# Sequential substitution of a 65-residue minibinder against a ferredoxin subunit

The target is the ferredoxin subunit of nitrite reductase or a ring-hydroxylating dioxygenase, from Bacillaceae.

Target sequence: MKEQIVCQTSDIEPGHMMKTTFGKQTILVCRTPDGEFYAFLNQCIHQGAPLDKGMMCGATTAHSKPGDYDYCHHGEIIRCPWHGREFDIKNDGRMLASPDKKIPSFNVRIEDESIIVYK

Starting design of the binder: SVWDNFKGLRFLSERREGDTTIREYIDDDGYKRVFKLRGNRLESEVYLNNKFLYTIYYDVEKLLQ

Predicted structure:
């Protein structure tokens, strides 16, 4: 299967995410607060936790230090529900603590009000 | 409680500094998280091998939903 409509834009409010399917795979569709859509495998790399049961949160900038609360990336970080692994939605799902690890991602495009996922 | 969101981590300690509650947790890969709860903001400073990596932040209201 090359591509599939997986949901509608109205199914996901900005700053929210939902579980859906792409072929036989369970996937996570995220909508960042700025309204953009991203798709990942709905499975944390650590122990396979269902990421849709986690949350979208924020992180400080890459140059921040302890006590330097330059808040950014609001709603752009996925936190795994079980062990709190954090993944950067806008950086291809890469783990913040260890960026060589990432949630497998899918390509997304919008056609009218349909969200289309493809590999 | 807000802390129910972090049961998968191993609790190390808790203390208070003024109106801030500070809890330390560690995970099975050795990442230590220093949580600082004050008002409607929870911050999680993440460390590995005593080196600071980044801070995650949460709105307390969203954690209690």
């Amino acid at each position: 299967m090359k591509e599939q409509i997986v949901c509608q834009t109205s199914d996901i409010e900005p700053g929210h995410m939902m579980k859906t399917t792409f072929g036989k795979q369970t996937i996570l569709v995220c909508r960042t607060p700025d309204g953009e859509f991203y798709a990942f495998l709905n499975q944390c790399i650590h122990q396979g936790a269902p990421l849709d049961k986690g949350m979208m949160c924020g992180a400080t900038t890459a140059h921040s230090k302890p006590g330097d609360y330059d808040y950014c990336h609001h709603g752009e970080i996925i936190r795994c529900p079980w062990h709190g692994r954090e993944f950067d939605i806008k950086n291809d799902g890469r783990m913040l603590a260890s960026p060589d690890k990432k949630i497998p991602s899918f390509n997304v495009r919008i056609e009218d009000e349909s969200i289309i996922v493809y590999k | 409680s807000v802390w129910d969101n972090f049961k998968g981590l191993r609790f190390l300690s808790e203390r208070r500094e003024g109106d801030t509650t500070i809890r330390e947790y560690i995970d099975d890969d050795g990442y230590k998280r220093v949580f600082k709860l004050r008002g409607n903001r929870l911050e999680s400073e993440v460390y590995l091998n005593n080196k600071f990596l980044y801070t995650i932040y949460y709105d307390v209201e969203k954690l209690l939903q």

Judgements of binding in this section are drawn from the interfaces of predicted structures; neither the structures nor the outcomes have been measured.

Trial 1. The first substitutions, made on the starting design, are Phe6Tyr + Leu48Glu + Thr55Val. Binding to the target under this combination is predicted to be impaired, so the starting design remains the running best. Binder Tyr6, in a loop, packs on target Arg79 as Phe6 does. Position 48, on strand 4, has no steady target contact in either form. Val55, on strand 5, keeps the backbone pairing with target Thr60 and the packing on Thr60 and Tyr69. Elsewhere, binder Arg41 loses its packing on target Tyr71. These small changes do not clearly explain the result, and the three substitutions cannot be separated.

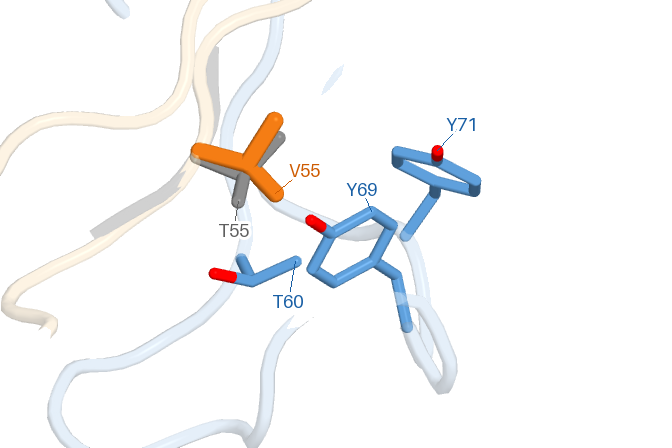
Close-up of Thr55Val, with the old side chain in gray, the new one in orange and target residues Thr60, Tyr69 and Tyr71 in blue. These views use one predicted model apiece and draw its polar contacts as dashes; the text counts only contacts that most of the models share.

Trial 2. Variant Glu43Val, scored against the target, shows a predicted loss in affinity, and the running best stands. Glu43 lies on strand 4 of the binder, where it packs on target Tyr69 and Tyr71 and hydrogen-bonds to Tyr71. Val43 packs on Tyr69 alone. Binder Glu45 gains a hydrogen bond to the backbone of target Gly67, while binder Tyr58 loses one to target Arg79. A likely reason is that valine, small and nonpolar, cannot replace the hydrogen bond to Tyr71.

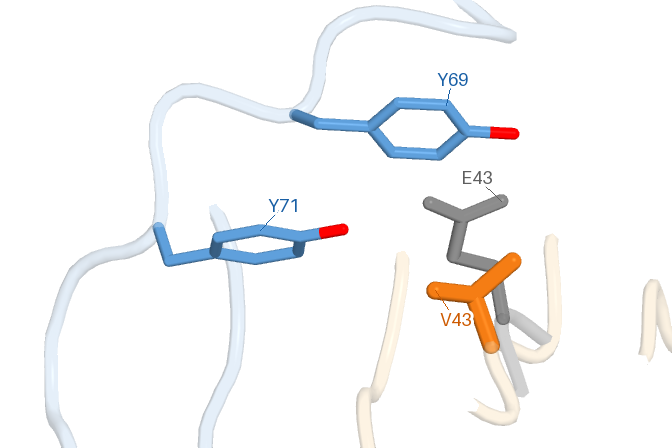
Close-up of Glu43Val beside target residues Tyr69 and Tyr71.

Trial 3. The Phe6Tyr + Glu43Met + Ile56Thr variant is predicted to leave this binder better able to bind the target, and all three substitutions are carried forward. Tyr6 again packs on target Arg79. Met43 keeps the packing on target Tyr69 and Tyr71 but not the hydrogen bond to Tyr71. On strand 5, Ile56 packs on target Cys57, Ala59 and Glu86; Thr56 packs on Ala59 and Glu86 and also hydrogen-bonds to Glu86. Binder Tyr58 gains a hydrogen bond to Glu86 too, although Phe52 and Tyr57 each give up some contact. Threonine's hydroxyl probably suits the charged Glu86 better than isoleucine's hydrocarbon, but the gain belongs to the three together.

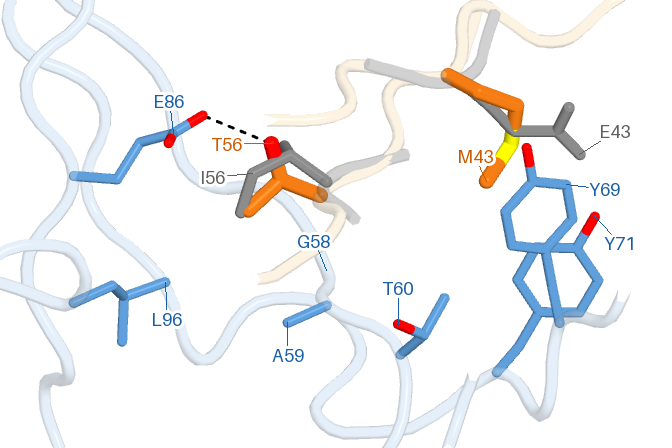
Close-up of Ile56Thr and Glu43Met, with target residues Gly58, Ala59, Thr60, Tyr69, Tyr71, Glu86 and Leu96.

Trial 4. Binding to the target under Thr56Asp is predicted to be severely impaired, and the running best is unchanged. Thr56 packs on target Ala59 and Glu86 and hydrogen-bonds to Glu86. With Asp56 the prediction settles on no reliable placement of the binder, so there are no new contacts to compare. Since this is a single substitution, the loss is its own: a negative side chain is probably repelled by the negative Glu86.

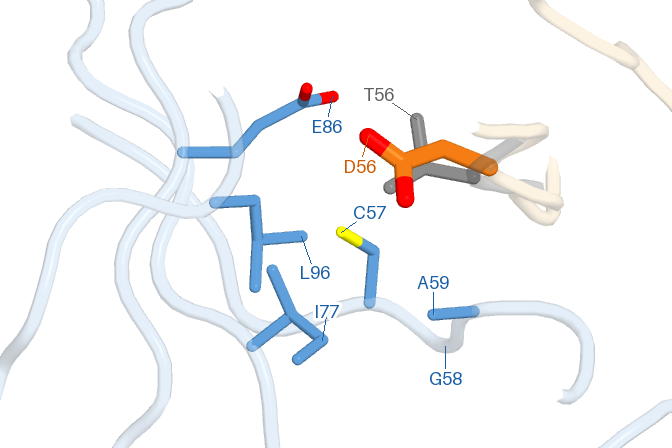
Close-up of Thr56Asp, the variant laid onto the earlier design's pose, with target residues Cys57, Gly58, Ala59, Ile77, Glu86 and Leu96.

Trial 5. Variant Met43Phe + Phe52His + Tyr57Ala, scored against the target, shows a predicted loss in affinity and is not carried forward. Phe43 packs on target Tyr69 but no longer on Tyr71. His52, on strand 5, has no steady contact where Phe52 packs on target Pro66. Ala57 keeps the backbone pairing with target Gly58 and some packing on Tyr71, but loses the packing on Gly58, Ala59 and His74 and the side-chain hydrogen bonds to His74 and the backbone of Cys72. New contacts by binder Asp29, Arg33 and Tyr54 do not make up for this. Losing the large, polar tyrosine ring is a plausible cause, though not an isolated one.

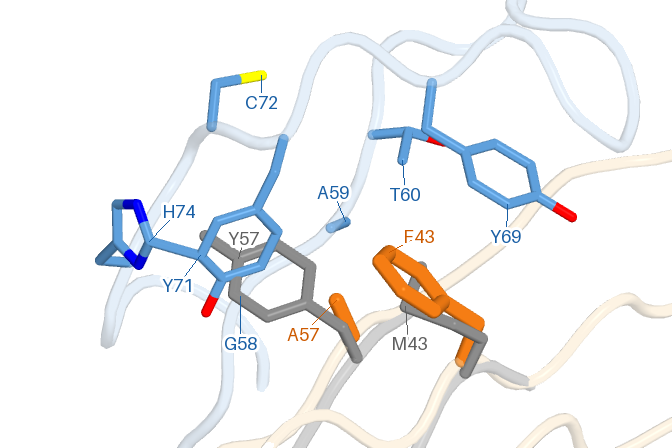
Close-up of Tyr57Ala and Met43Phe, with target residues Gly58, Ala59, Thr60, Tyr69, Tyr71, Cys72 and His74.

Trial 6. The Lys7Glu + Tyr54Phe variant is predicted to leave this binder far less able to bind the target, and the running best stays in place. In the loop, Glu7 gains packing and a hydrogen bond to target Trp82, where Lys7 has no steady contact. On strand 5, Phe54 still packs on target Leu96 and Ala97, and now on Glu86, but the hydrogen bond from Tyr54 to Glu86 is gone. Binder Thr56 and Tyr58 lose theirs to Glu86 as well. Phenylalanine lacks the hydroxyl that such a bond needs, which may account for part of the fall; the share due to Glu7 is unknown.

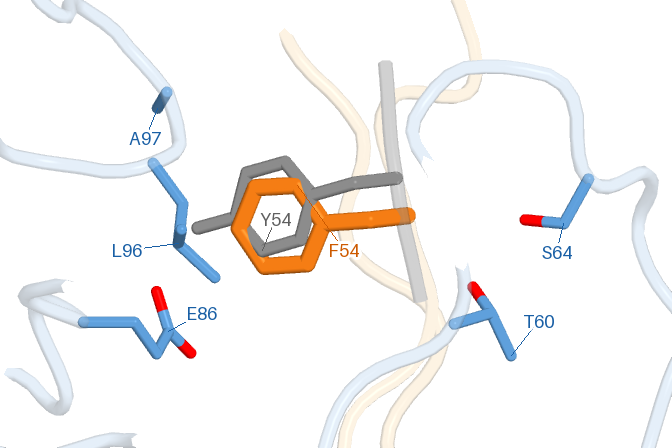
Close-up of Tyr54Phe, with target residues Thr60, Ser64, Glu86, Leu96 and Ala97.

Trial 7. Binding to the target under Gly8Gln + Phe52Val + Tyr54Phe is predicted to be severely impaired, leaving the running best as it was. Before the change, binder Gly8 only grazes target His83, Phe52 packs on target Pro66, and Tyr54 hydrogen-bonds to Glu86 while packing on Leu96 and Ala97. The variant has no dependable predicted placement, so its contacts cannot be read. Valine offers less surface than phenylalanine, and Phe54 again lacks the hydroxyl, but the trial does not show which substitution matters most.

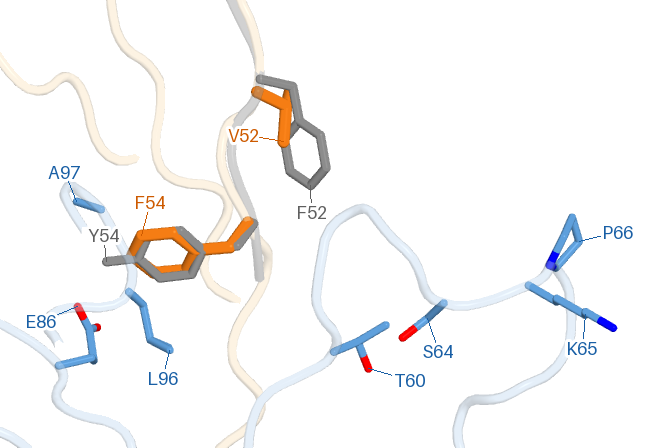
Close-up of Tyr54Phe and Phe52Val, with target residues Thr60, Ser64, Lys65, Pro66, Glu86, Leu96 and Ala97.

Trial 8. Variant Thr55Val + Tyr58Phe + Lys62Glu, scored against the target, shows a large predicted loss in affinity, and none of it is kept. Val55 retains the backbone pairing with target Thr60 and its packing, though one further backbone hydrogen bond to Thr60 disappears. Phe58, on strand 5, packs on target Met55, Cys57 and Arg79 as Tyr58 does, without the hydrogen bond to target Glu86. Position 62, on the helix, makes only slight contact in either form. The missing hydroxyl at position 58 may contribute, but these contacts seem too little changed to explain so large a drop.

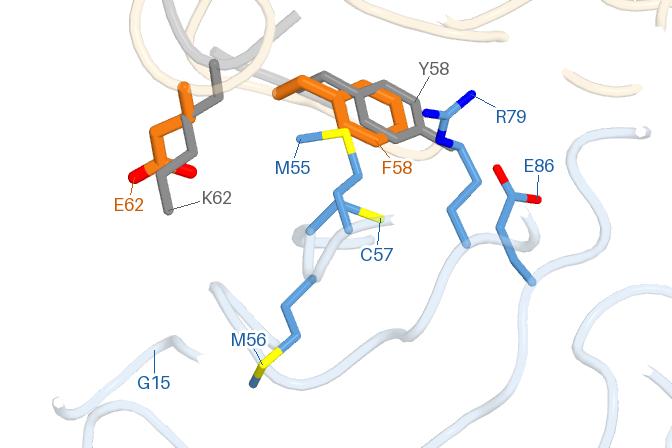
Close-up of Tyr58Phe and Lys62Glu, with target residues Gly15, Met55, Met56, Cys57, Arg79 and Glu86.

Trial 9. The Arg33Gln + Tyr57Lys + Tyr58Gln variant is predicted to leave this binder far less able to bind the target, and the running best holds. Gln33, on strand 3, packs on target Gly84, where Arg33 sits near the like-charged Arg85. Lys57 keeps only the backbone pairing with target Gly58; every side-chain contact of Tyr57 is lost. Gln58 still packs on target Met55 and Cys57, and hydrogen-bonds to Arg79 instead of Glu86. A few new hydrogen bonds form elsewhere. The removal of two aromatic rings from strand 5 probably weighs more, although the three substitutions are not separated.

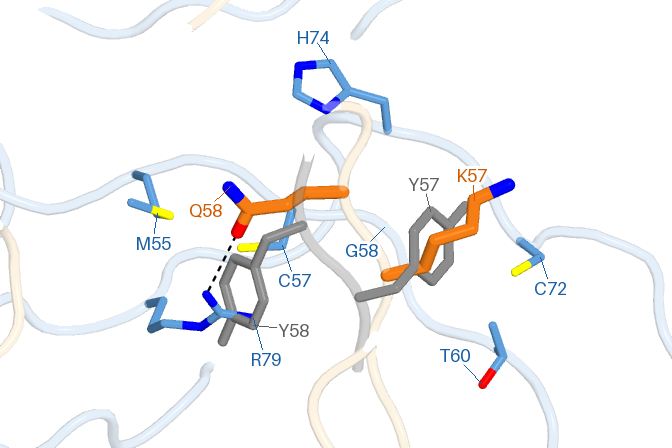
Close-up of Tyr57Lys and Tyr58Gln, with target residues Met55, Cys57, Gly58, Thr60, Cys72, His74 and Arg79.

Trial 10. Binding to the target under Val46Leu + Leu53Trp + Tyr57His is predicted to be severely impaired, and the running best is retained. Binder Val46 only skims target Glu86, Leu53 packs on target Ala97, and Tyr57 packs and hydrogen-bonds around Tyr71, Cys72 and His74. No trustworthy placement emerges for the variant, so the new contacts are unknown. Tryptophan is much bulkier than leucine and may not fit at position 53, while histidine is smaller than tyrosine; either could be responsible.

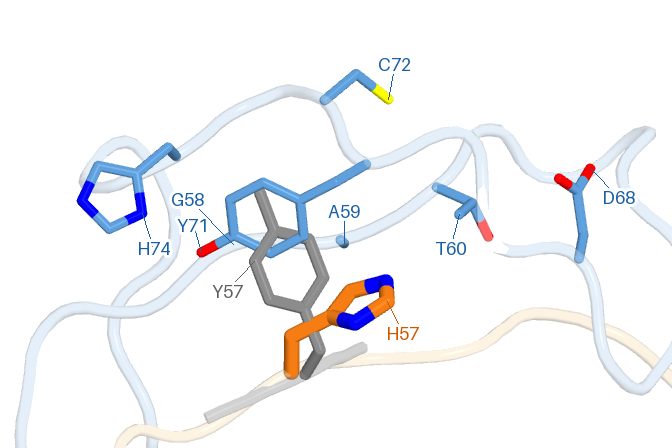
Close-up of Tyr57His, with target residues Gly58, Ala59, Thr60, Asp68, Tyr71, Cys72 and His74.

Trial 11. Variant Asn5His + Arg41Asp, scored against the target, shows a large predicted loss in affinity and is set aside. His5, in a loop, gains a backbone hydrogen bond to target Arg79, which Asn5 only approaches. Asp41, on strand 4, touches nothing steadily, whereas Arg41 packs on target Tyr71. Aspartate is shorter and reverses the charge, which may explain the lost packing, but that one contact looks small beside the size of the fall.

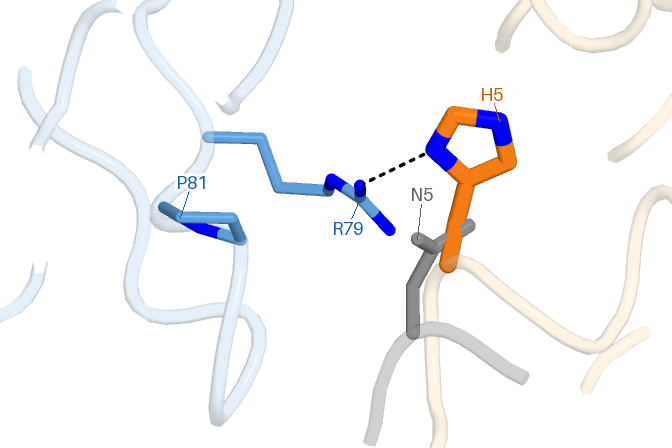
Close-up of Asn5His, with target residues Arg79 and Pro81.

Trial 12. The Tyr54Arg variant is predicted to leave this binder far less able to bind the target, and the running best does not change. Tyr54 hydrogen-bonds to target Glu86 and packs on target Leu96 and Ala97. With Arg54 the predicted placement is too uncertain to interpret. The substitution stands alone, so the loss is its own. Arginine could in principle attract Glu86, but it is a poor substitute for an aromatic ring against the nonpolar Leu96 and Ala97.

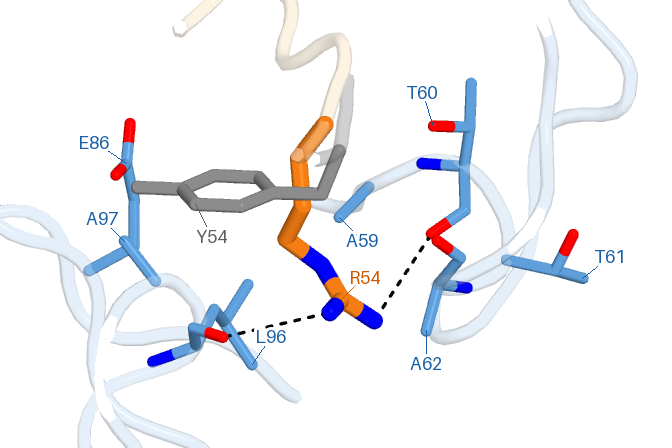
Close-up of Tyr54Arg, with target residues Ala59, Thr60, Thr61, Ala62, Glu86, Leu96 and Ala97.

Trial 13. Binding to the target under Thr55Val + Tyr58Leu is predicted to be improved, and both substitutions join the running best. Val55 preserves all of Thr55's contacts with target Thr60 and Tyr69. Leu58 packs on target Met55 and Cys57 but gives up Arg79 and the hydrogen bond to Glu86. Binder Tyr6 gains packing on target Pro81, and binder Asp29 a hydrogen bond to target His46. Leucine probably suits the nonpolar Met55, yet Phe58 kept that packing in Trial 8 and the variant fared badly, so hydrophobic character alone is not a full explanation.

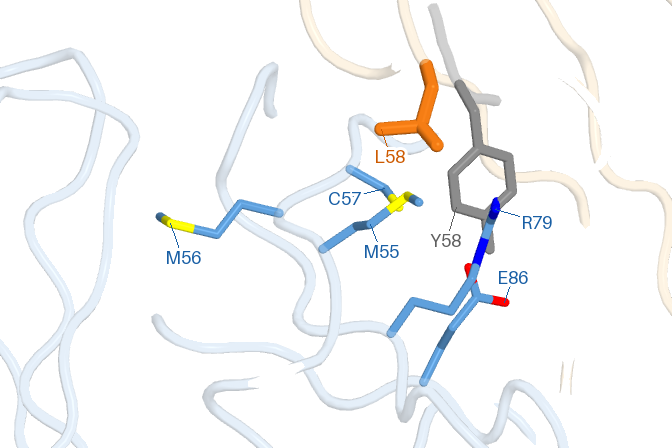
Close-up of Tyr58Leu, with target residues Met55, Met56, Cys57, Arg79 and Glu86.

Trial 14. Variant Arg33Asn, scored against the target, shows a large predicted loss in affinity, and Arg33 stays. This strand 3 residue forms a salt bridge with target Glu86, hydrogen-bonds to the backbone of target Gly84 and packs on it, despite lying near the like-charged Arg79. The variant yields no reliable placement. Asparagine is shorter and uncharged, so it cannot form the salt bridge, the likeliest reason for the loss.

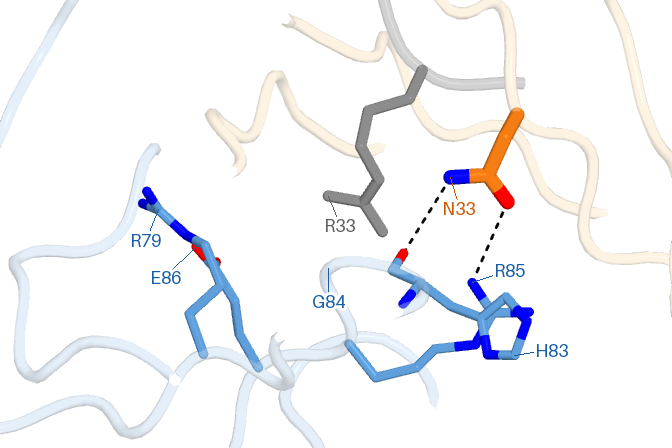
Close-up of Arg33Asn, with target residues Arg79, His83, Gly84, Arg85 and Glu86.

Trial 15. The Ser44His variant is predicted to leave this binder about as able to bind the target as before, and the substitution is not carried forward. Ser44, on strand 4, barely reaches target Arg79; His44 packs on Arg79 and Glu86 and hydrogen-bonds to Glu86. At the same time, binder Arg33 loses its salt bridge with Glu86 and binder Tyr6 exchanges target Pro81 for Met55. The new contacts are probably offset by the lost salt bridge.

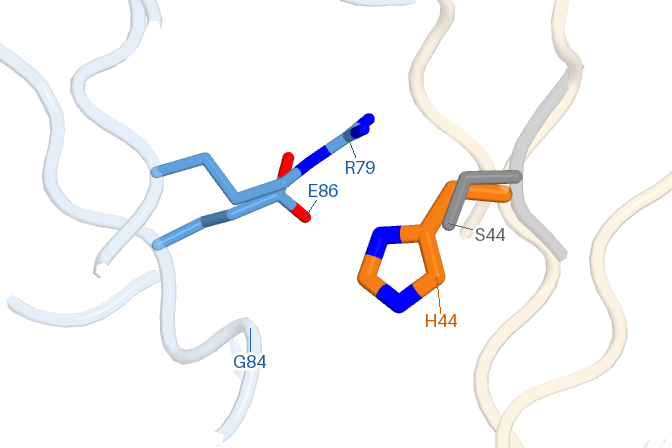
Close-up of Ser44His, with target residues Arg79, Gly84 and Glu86.

Trial 16. Binding to the target under Asp27Trp + Phe35Tyr + Tyr57Ala is predicted to be severely impaired, and the running best persists. Trp27, on strand 2, packs on target His83 but gives up Asp27's salt bridge with target Arg85. Tyr35, on strand 3, gains a hydrogen bond to target Arg79. Ala57 keeps only the backbone pairing with target Gly58. Binder Leu9, Asp29 and Tyr31 each lose a contact as well. An uncharged residue at 27 and a tiny one at 57 both plausibly cost binding, in unknown proportion.

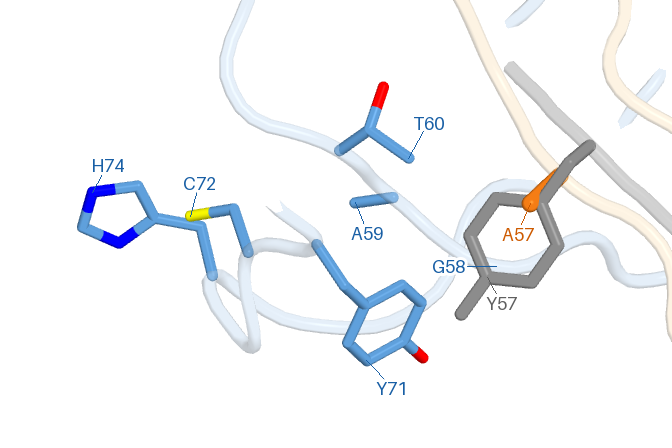
Close-up of Tyr57Ala, with target residues Gly58, Ala59, Thr60, Tyr71, Cys72 and His74.

Trial 17. Variant Met43Glu, scored against the target, shows a predicted gain in affinity, and the substitution is carried forward. It restores the residue of the starting design. Glu43 packs on target Tyr69 and Tyr71 just as Met43 does, and regains the hydrogen bond to Tyr71. No other contact changes, so this polar contact is the likely source of the gain. It also suggests that Glu43Met was not what helped in Trial 3.

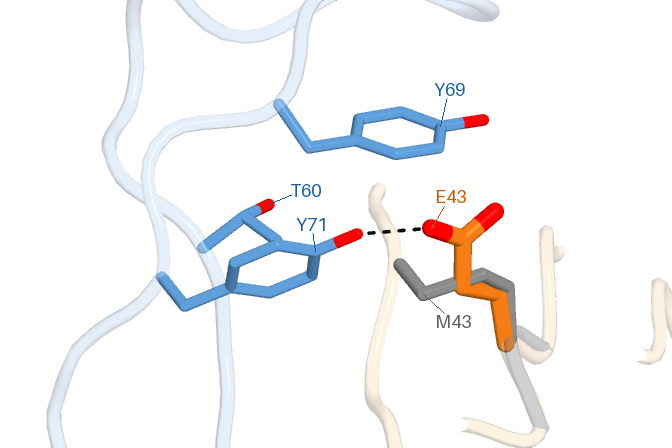
Close-up of Met43Glu, with target residues Thr60, Tyr69 and Tyr71.

Trial 18. The Lys7Ser + Leu58Tyr + Asp59Pro variant is predicted to leave this binder less able to bind the target, and the running best is kept. Ser7 only brushes target Pro81 and Trp82, where Lys7 has backbone pairing with both and packs on Trp82. Tyr58 packs on target Met55, Met56 and Cys57, one residue more than Leu58, and Pro59 packs on target His74. On the helix, binder Leu63 loses its packing on Met55. The weakened loop contact at position 7 may outweigh the added packing, but the substitutions are not resolved individually.

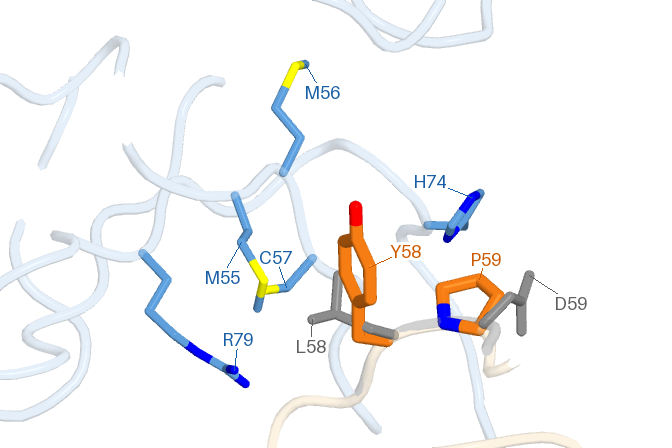
Close-up of Leu58Tyr and Asp59Pro, with target residues Met55, Met56, Cys57, His74 and Arg79.

Trial 19. Binding to the target under Phe35Glu is predicted to be essentially preserved, and the substitution is not adopted. Position 35 scarcely meets target Arg79 in either form. Around it, binder Asp4 gains a salt bridge with Arg79, while Tyr6 loses its hydrogen bond to Arg79 and its packing on target Pro81, and Tyr31 its packing on target Ala97. These shifts appear to cancel.

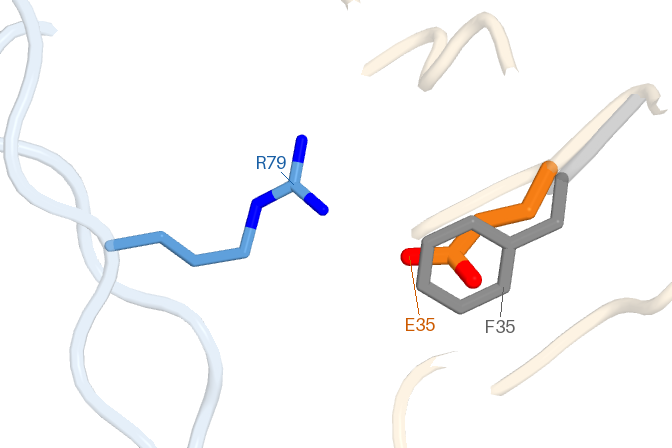
Close-up of Phe35Glu, with target residue Arg79.

The overall best is therefore the variant reached in Trial 17, predicted to bind far better than the starting design. It differs from that design by Phe6Tyr + Thr55Val + Ile56Thr + Tyr58Leu, with glutamate again at position 43.

Final design of the binder: SVWDNYKGLRFLSERREGDTTIREYIDDDGYKRVFKLRGNRLESEVYLNNKFLYVTYLDVEKLLQ

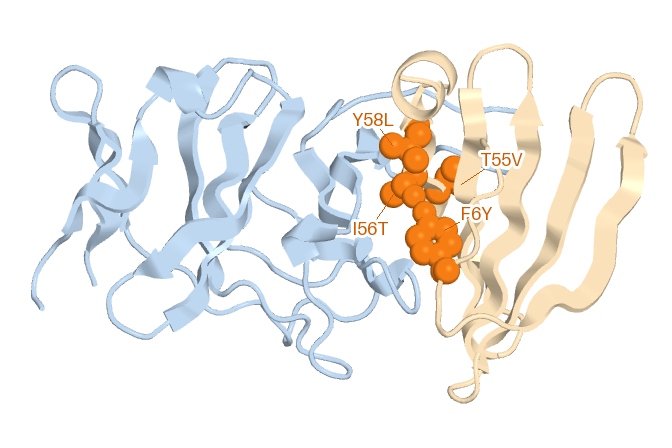
The whole final complex, with the target in pale blue, the binder in pale orange and the side chains that differ from the starting design as orange spheres.

What this target wants from a binder, as far as the predictions go, is a strand 5 that pairs by its backbone with target Gly58 and Thr60 and carries well-matched side chains. The clearest demand is at position 54, where tyrosine bonds to target Glu86 and packs on Leu96 and Ala97: arginine alone is strongly disfavored, and phenylalanine appears only in combinations that fare far worse. Position 56 favors a small, neutral, hydroxyl-bearing residue beside Glu86, and aspartate should be avoided. Tyrosine is also favored at position 57, since alanine, lysine and histidine all occur in losing variants, though never alone. Leucine is the best residue found at position 58 and valine is acceptable at 55, but both rest on combined substitutions.

On the neighboring strands, the predictions favor arginine at position 33, which can pair with target Glu86, and glutamate at position 43, which packs on target Tyr69 and Tyr71 and bonds to Tyr71; valine and methionine there are each weaker in single substitutions. Keeping Asp27 opposite target Arg85, Arg41 on target Tyr71 and Lys7 at target Trp82 is prudent, although the evidence comes only from combinations. Positions 35 and 44 tolerate the single changes tried and offer little predicted gain. In general, the predictions advise against placing negative charge beside Glu86, and against giving up polar contacts with Glu86 or Tyr71 for purely nonpolar ones.